The starting design is a 118-residue nanobody that sits with all three CDR loops against a patch of helices and loops on its target, a DUF3578 domain-containing protein from Lachnospiraceae.

Target sequence: MNTEDMLKELASLLNSFLIHPKFLEELRTLLKTDLKGKESIFFKILTTQLSNIKNFGSKIYTIDSNEILQGADGHYYSIHLQKSQFNVRLIVYINDENIPYFLCAFNERSGKNRTNYSTYTTVMKERINYFLGDDNYE

Starting nanobody: EVQLVESGGGLVQPGGSLRLSCAASGFIFRFYIMSWVRQAPGKGLEWIGKITVIGRTKYNPSLKSLVTISRDNSKNTLYLQMNSLRAEDTATYYCARVSLDGTDLEYWGQGTTVTVSS

Here is the predicted structure of the unmutated complex.
């Protein structure tokens, strides 16, 4: 499957979700680097976790090794797309109506410590404001 | 290549209505905040409003009662509905894609000209 076909499949899978354009760029980069040669396995676990988000909403942290992120207002989650070949994390905001907003994607390469999400605090808040802010009026 | 193409401009009588269209290509339209601006002859740019990816709109307060921005993501098209047009609404109208930080208009169309005259 070439890069353009993968991006079309990704866009199709994500069509019903609210996706920040930088999230899609980050996934595109991962598919060209860390996930090269691993695309089928990645799309299968992505599809599974997208289904879980729809089914469990804000309870997604009880599924697999998914996490609710500390130091936030209780709406930010790390969704784990983990296999022996990669450890991809999606930062997702889920509102009170269980609507997910996809904000960040990265491959966790550290094997020693828990993931440090503090480097994403500013970025994830900036990116949710892209959807929910109304401060660009003037 | 990002392209924005406005259409639907022309001559209208005072009190009339007009709907402008903006056809988008070269990017995934539904992921981007979009905006309309205009420039009357001899004047600077005037921001009309924006529409977010979830369909929320914000308008220039001076134009709020005259305009409606909408989008059809299935057609990659942005719309501007204008009503009760006056001579002062004569301008070139541009659609634009808003930057991801929300502060700039980063891609613009060539514009479509609206002339309001008897």
């Amino acid at each position: 499957m070439n890069t353009e076909d993968m991006l079309k499949e990704l866009a199709s899978l994500l069509n019903s979700f609210l996706i920040h354009p930088k999230f899609l760029e980050e996934l595109r980069t991962l598919l060209k680097t860390d996930l090269k040669g691993k695309e089928s396995i990645f799309f299968k676990i992505l599809t599974t976790q997208l289904s879980n988000i729809k089914n469990f909403g804000s309870k997604i942290y009880t599924i697999d090794s998914n996490e609710i992120l500390q130091g936030a207002d209780g709406h930010y989650y790390s969704i784990h797309l983990q296999k022996s070949q990669f450890n991809v994390r999606l930062i997702v905001y889920i509102n009170d109506e269980n609507i997910p907003y996809f904000l960040c994607a990265f491959n966790e390469r550290s094997g020693k410590n828990r993931t440090n999400y503090s480097t994403y605090t500013t970025v994830m808040k900036e990116r949710i404001n892209y959807f929910l802010g109304d401060d660009n009026y003037e | 290549e990002v392209q924005l193409v406005e259409s639907g401009g022309g001559l209208v009588q005072p009190g009339g209505s007009l709907r402008l269209s903006c056809a988008a290509s070269g990017f995934i339209f539904r992921f981007y905040i979009m905006s309309w601006v205009r420039q009357a002859p001899g004047k600077g740019l005037e921001w009309i409003g924006k529409i977010t990816v979830i369909g929320r709109t914000k308008y220039n307060p001076s134009l709020k009662s005259l305009v409606t921005i909408s989008r059809d993501n299935s057609k990659n098209t942005l719309y501007l509905q204008m009503n009760s047009l006056r001579a002062e609404d004569t301008a070139t109208y541009y659609c634009a894609r808003v930057s991801l930080d929300g502060t700039d208009l980063e891609y613009w169309g060539q514009g479509t000209t609206v002339t309001v005259s008897s």

All structures and outcomes here are a model's predictions, plausible but untested by experiment. Numbering runs sequentially along each chain and follows no antibody scheme.

In CDR1, the binder's R30 hydrogen-bonds to target N15, F31 rests against target I19 and L24, and Y32 meets target P21. Binder F31 and I33 both make backbone hydrogen bonds to target Y130. In CDR2, V53 and I54 cover target Y130, F131 and L18, R56 bonds to the backbone of target L132, and K58 forms a salt bridge with target D134. From CDR3, L100 contacts target P21, K22 and Y130.

## Round 1: L100F

Q: What does L100F, an aromatic swap in CDR3, do to the starting design?

A: Predicted affinity decreases. Leucine fits against target P21, K22 and Y130, whereas the phenylalanine variant cannot be placed reliably. The ring may be too bulky for this spot. The start remains the running best.

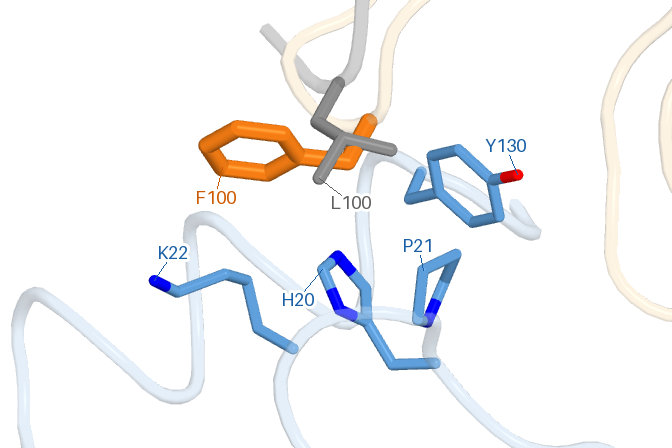
L100F beside target H20, P21, K22 and Y130, with the old side chain gray, the new one orange and target residues blue. Each close-up shows one of several predicted models, with close polar atoms joined by dashes; some don't hold up in repeat predictions, and the text doesn't count them.

## Round 2: R30H

Q: How does the design fare with R30H in CDR1?

A: The swap decreases predicted affinity and is dropped. Arginine touches and hydrogen-bonds to target N15. Histidine is shorter and mostly neutral, so it may miss that contact, though there is no dependable pose to check.

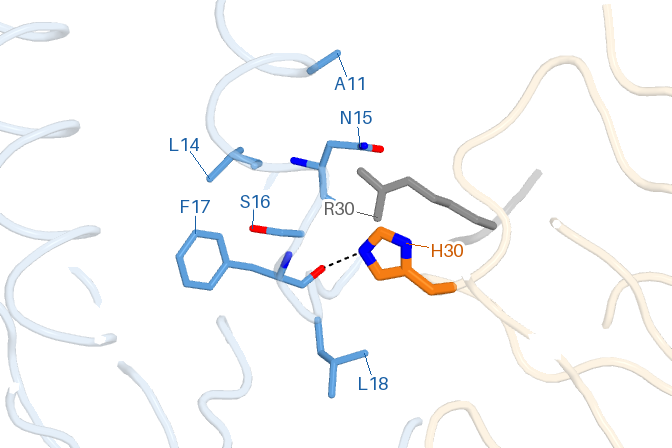
R30H near target L14, N15, S16 and F17.

## Round 3: Y32N

Q: What happens when Y32N trades a CDR1 ring for a small amide?

A: Predicted affinity decreases, so tyrosine stays. Its ring lies against target P21. The variant's placement is uncertain, but asparagine plausibly lacks the reach and nonpolar surface to cover that proline.

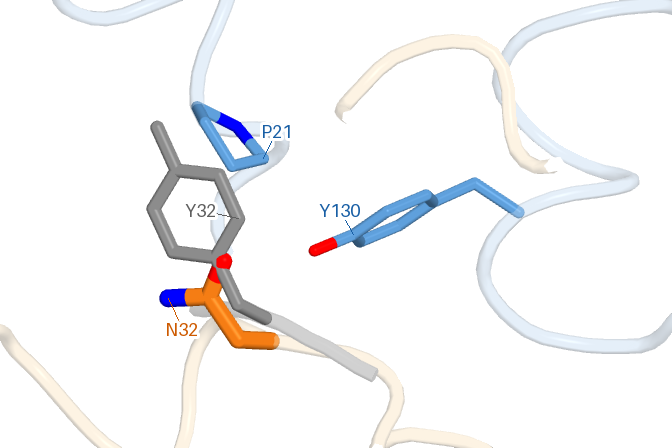
Y32N with target P21 and Y130.

## Round 4: V53P

Q: What comes of putting proline into CDR2 with V53P?

A: Predicted affinity increases greatly, and this becomes the running best. Proline touches target Y130 and F131 just as valine does, and the gains appear nearby. Binder T52 now contacts target F131 and bonds to its backbone, while binder T57 makes a backbone-to-backbone hydrogen bond with target E138. Proline restricts the backbone, which probably favors a loop shape that suits this surface.

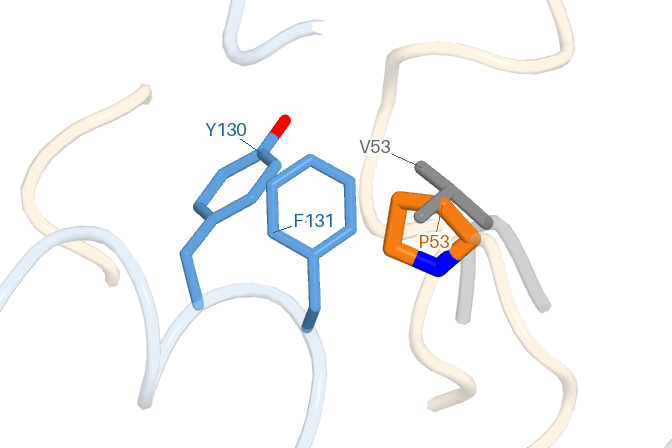
V53P with target Y130 and F131.

## Round 5: K58I

Q: With V53P carried forward, what is the effect of K58I in CDR2?

A: There is a large decrease in predicted affinity, and lysine stays. In the running best it lies along target N136 and Y137, while the isoleucine variant yields no trustworthy pose. A branched hydrocarbon may be a poor partner for this polar, acidic target loop.

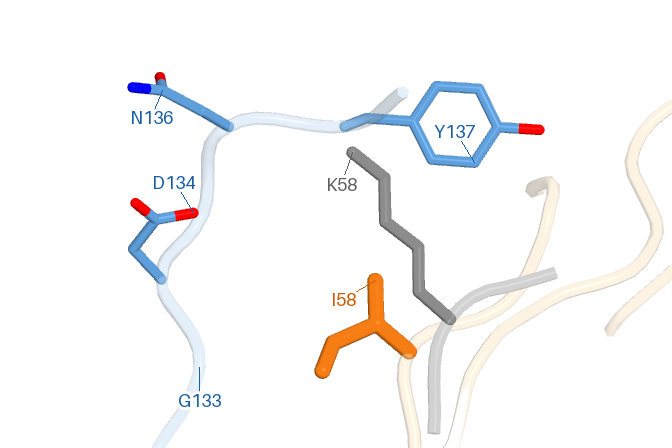
K58I near target G133, D134, N136 and Y137.

## Round 6: T52I

Q: How does T52I, which removes a CDR2 hydroxyl, compare?

A: Predicted affinity decreases, and the swap is set aside. Threonine bonds to the backbone of target F131 and contacts both that residue and target Y137. Isoleucine cannot make the bond and only grazes target L18 and F131.

The nanobody shifts, gaining contacts that include a salt bridge from its R56 to target E97. These apparently fail to offset the losses, which extend to binder F31's bond with target Y130 and binder K50's with target Y137.

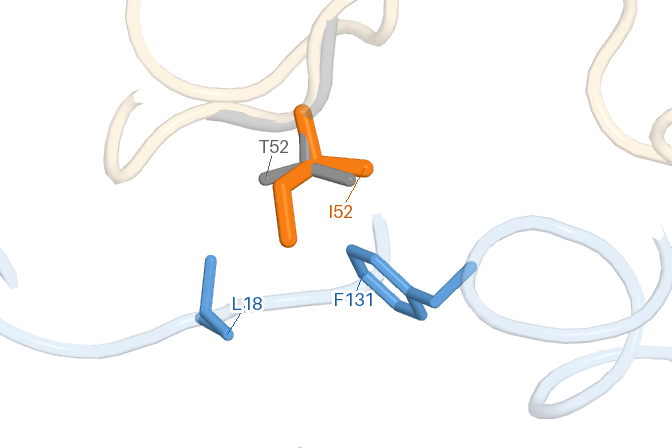
T52I near target L18 and F131, with the old binder laid onto the new pose.

## Round 7: K58H

Q: What if CDR2 takes a polar ring through K58H?

A: Predicted affinity decreases sharply, so lysine is retained. Histidine trades contacts with target N136 and Y137 for target G133 and a bond to the backbone of target D134. Binder K50, T52 and R56 each lose an interaction with target Y137, suggesting that lysine's long chain helps organize the cluster around that ring.

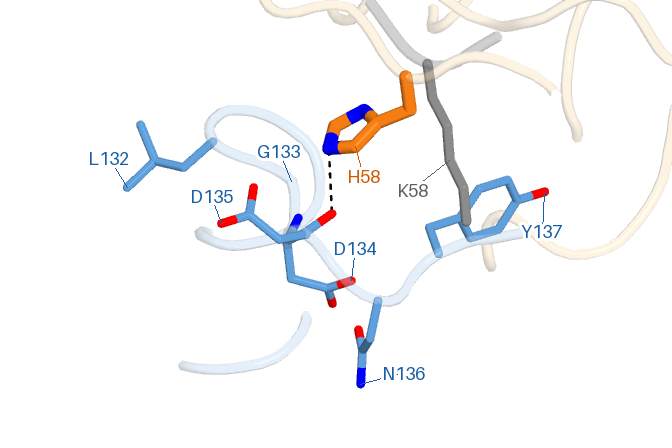
K58H beside the target stretch from L132 to Y137.

## Round 8: L100P

Q: Where does L100P in CDR3 leave the design?

A: A large increase in predicted affinity makes V53P/L100P the running best. Proline keeps leucine's contacts with target P21 and K22, gives up target Y130, and adds a backbone hydrogen bond to target H20. A compact residue may let the loop settle closer.

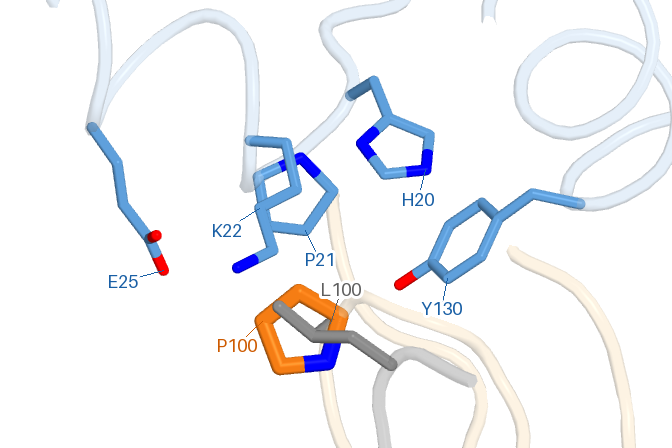
L100P among target H20, P21, K22, E25 and Y130.

## Round 9: T52F

Q: What follows when T52F brings a large ring into CDR2?

A: Predicted affinity decreases steeply, and threonine stays. Phenylalanine reaches target Y130, F131 and G133 but forfeits the bond to the F131 backbone. Binder K50 also loses target Y137, and binder T57 its bond to target E138. Both swaps here point to a need for a small hydrogen-bonding side chain.

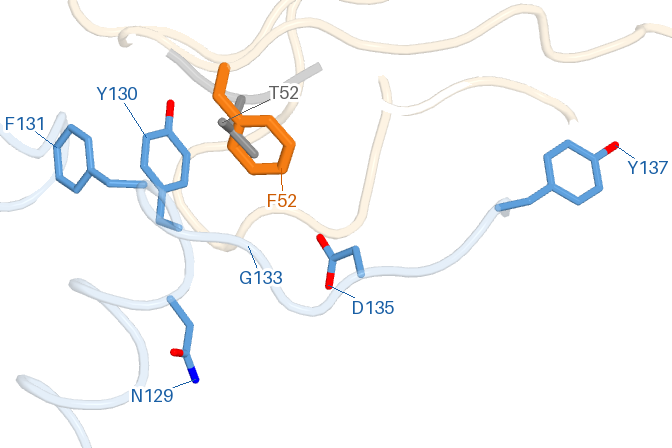
T52F with target Y130, F131, G133 and Y137.

## Round 10: P100A

Q: How does the running best respond to P100A in CDR3?

A: Predicted affinity is about the same, and proline is kept. Alanine still meets target P21 and K22, although the backbone bond to target H20 is absent. The advantage over leucine therefore seems to owe more to small size than to that bond or to proline's rigidity.

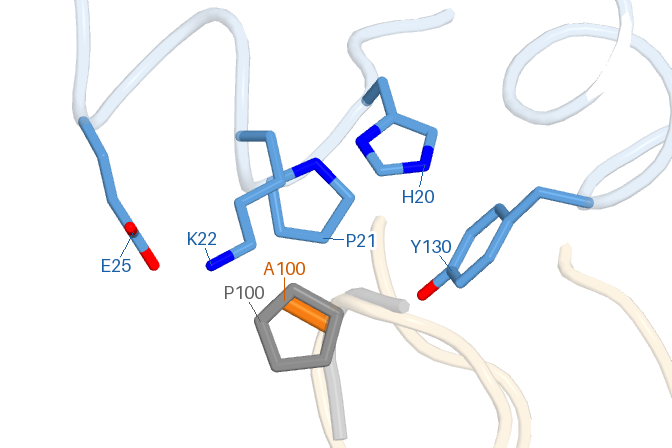
P100A near target H20, P21 and K22.

## Round 11: Y59N

Q: What does Y59N do at the end of CDR2?

A: It leaves predicted affinity essentially unchanged and is not adopted. Tyrosine only brushes target E138, and asparagine has no consistent target contact, so there appears to be little to lose.

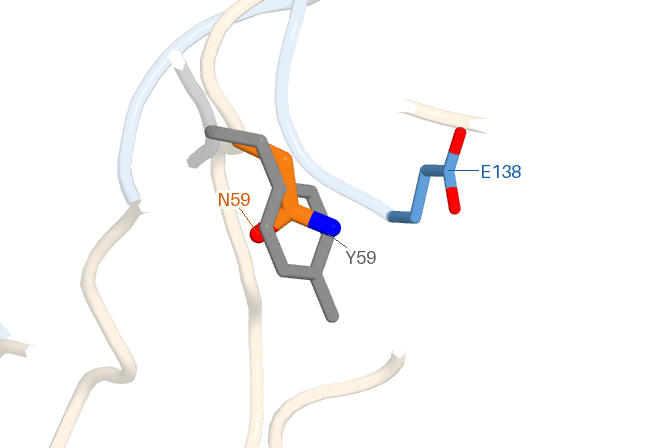
Y59N with target E138.

## Round 12: Y32R

Q: What about adding a positive charge to CDR1 with Y32R?

A: Predicted affinity holds roughly level, and tyrosine remains. Arginine lies against target P21 as the ring does. Considered alongside Y32N, this suggests that the position needs enough length to cover the proline but need not be aromatic.

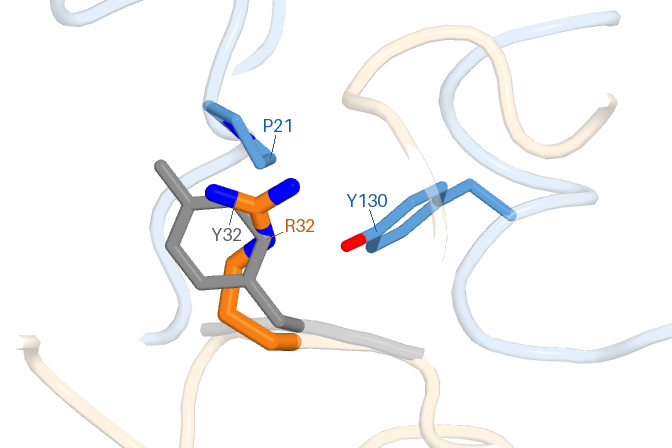
Y32R beside target P21 and Y130.

## Round 13: T57L

Q: How does the hydrophobic swap T57L in CDR2 turn out?

A: Predicted affinity hardly moves, so threonine stays. Both residues make the same backbone-to-backbone hydrogen bond with target E138. That bond uses no side-chain atoms, which likely explains the tolerance.

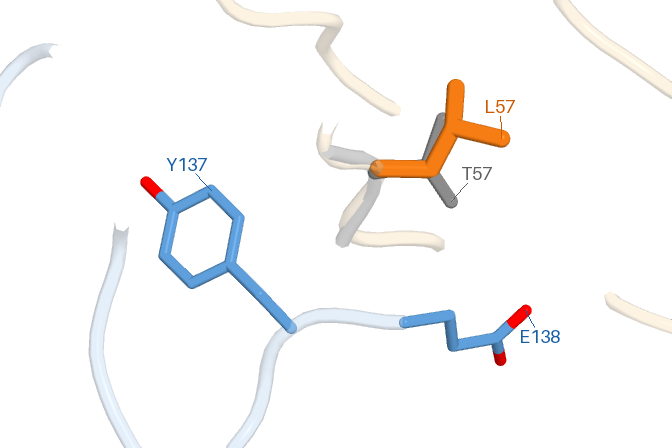
T57L near target Y137 and E138.

## Round 14: I33Y

Q: What results from enlarging a CDR1 side chain with I33Y?

A: Predicted affinity decreases greatly, and the swap is discarded. Tyrosine preserves isoleucine's packing and backbone bond with target Y130, and also touches and hydrogen-bonds to target Y137. These contacts do not explain the loss, though the larger ring might strain the fit.

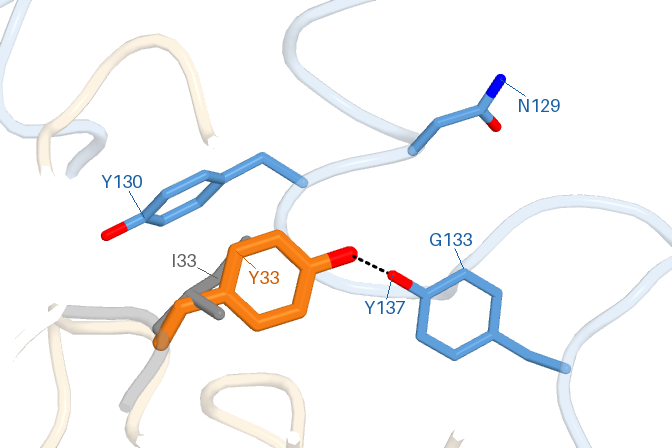
I33Y with target N129, Y130, G133 and Y137.

## Round 15: R56E

Q: What does reversing a CDR2 charge with R56E bring?

A: It brings a decrease in predicted affinity, so arginine is kept. Glutamate still touches target L132 but cannot donate arginine's hydrogen bond to that backbone. Contact with target Y137 disappears here and at binder K50 and T52. A negative charge may also be unwelcome near target D134 and E138.

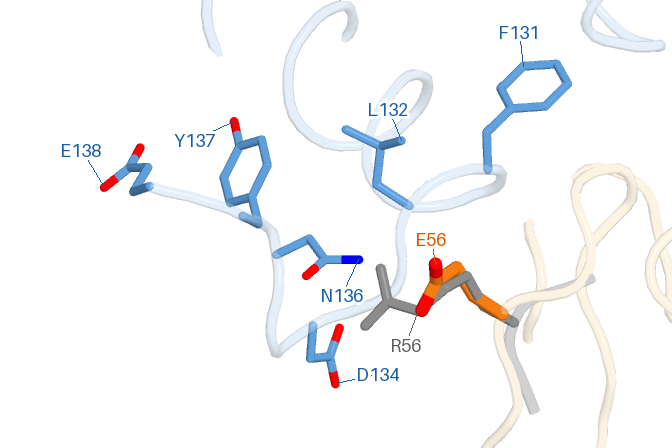
R56E among target L132, D134, Y137 and E138.

## Round 16: Y59R

Q: How does CDR2 take to the basic residue introduced by Y59R?

A: Predicted affinity shows no real change, and the running best stands. Arginine turns a glancing contact with target E138 into a salt bridge. Water competes strongly for exposed charges, which may be why the pairing adds so little.

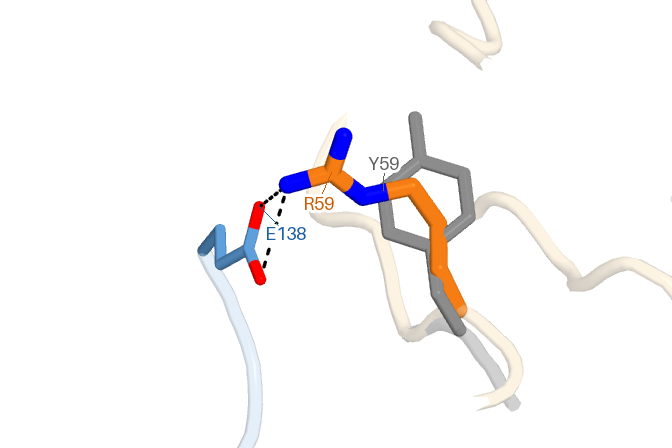
Y59R beside target E138.

## Round 17: I33R

Q: What happens with I33R, a long, charged swap in CDR1?

A: The decrease in predicted affinity is large, and isoleucine stays. Arginine retains the contacts with target Y130 and adds hydrogen bonds to target Y137 and the backbone of target N129 and Y130, while binder I54 loses target L18. As with tyrosine, fitting a bigger, more polar group may cost more than its bonds return.

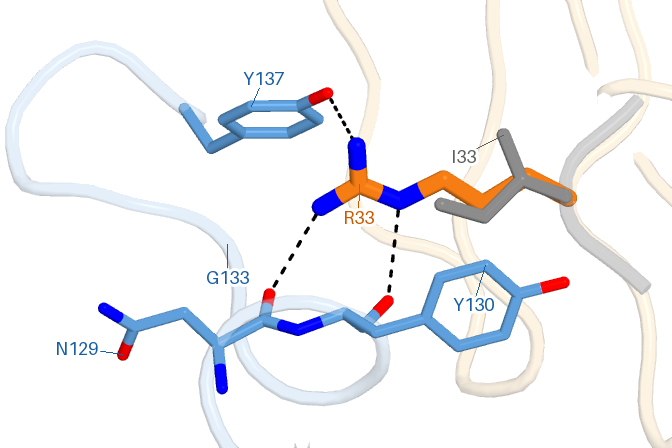
I33R near target N129, Y130, G133 and Y137.

## Round 18: F31L

Q: What is the effect of F31L, from aromatic to aliphatic in CDR1?

A: Predicted affinity increases, and the swap joins the running best. Leucine keeps the contact with target I19 and the backbone bond to target Y130 but no longer reaches target L24. Binder I54 and R56 also stop packing against target L132. The contacts alone do not account for the gain; leucine may simply fit more easily.

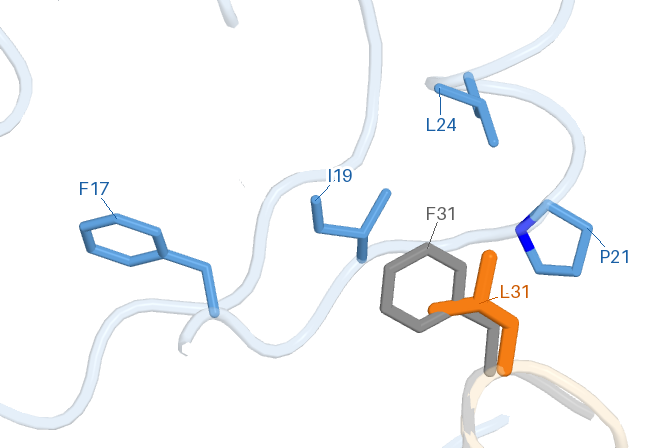
F31L with target F17, I19, P21 and L24.

## The overall best

The best design carries F31L/V53P/L100P, and its predicted affinity is greatly increased over the start, with a confidently modelled interface.

Final nanobody: EVQLVESGGGLVQPGGSLRLSCAASGFIFRLYIMSWVRQAPGKGLEWIGKITPIGRTKYNPSLKSLVTISRDNSKNTLYLQMNSLRAEDTATYYCARVSPDGTDLEYWGQGTTVTVSS

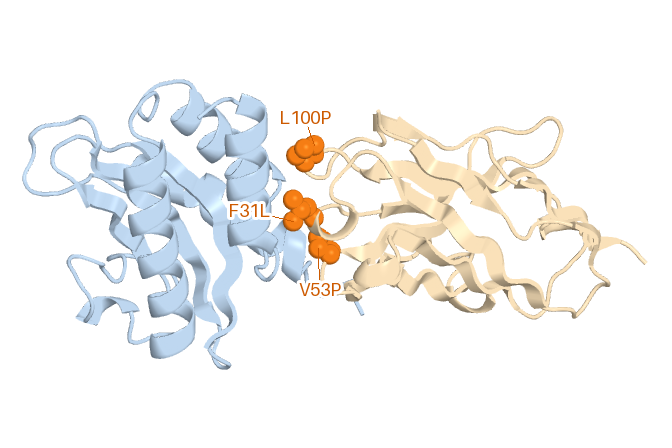
The whole final complex, with the target pale blue, the binder pale orange and the F31L/V53P/L100P side chains as orange spheres.

## What this target wants

Along the target's stretch from N15 to K22, the predictions favor arginine at binder position 30, leucine over phenylalanine at 31, and a side chain at 32 long enough to cover target P21. Binder position 100 does best with a compact residue, proline or alanine.

Around target Y130 and F131, they favor backbone hydrogen bonds from CDR1, isoleucine at binder position 33, a small hydroxyl-bearing residue at 52 and proline at 53. The target's acidic tail is best matched by the long, basic side chains of binder K50, R56 and K58, gathered around target Y137. Binder positions 57 and 59 tolerate the swaps tried.

The predictions argue against bulk at binder positions 33, 52 and 100, shorter side chains at 30 and 32, and replacing the basic residues at 56 and 58. Extra hydrogen bonds or salt bridges do not by themselves increase predicted affinity: the gains here come from compact, nonpolar residues that appear to fit the surface better.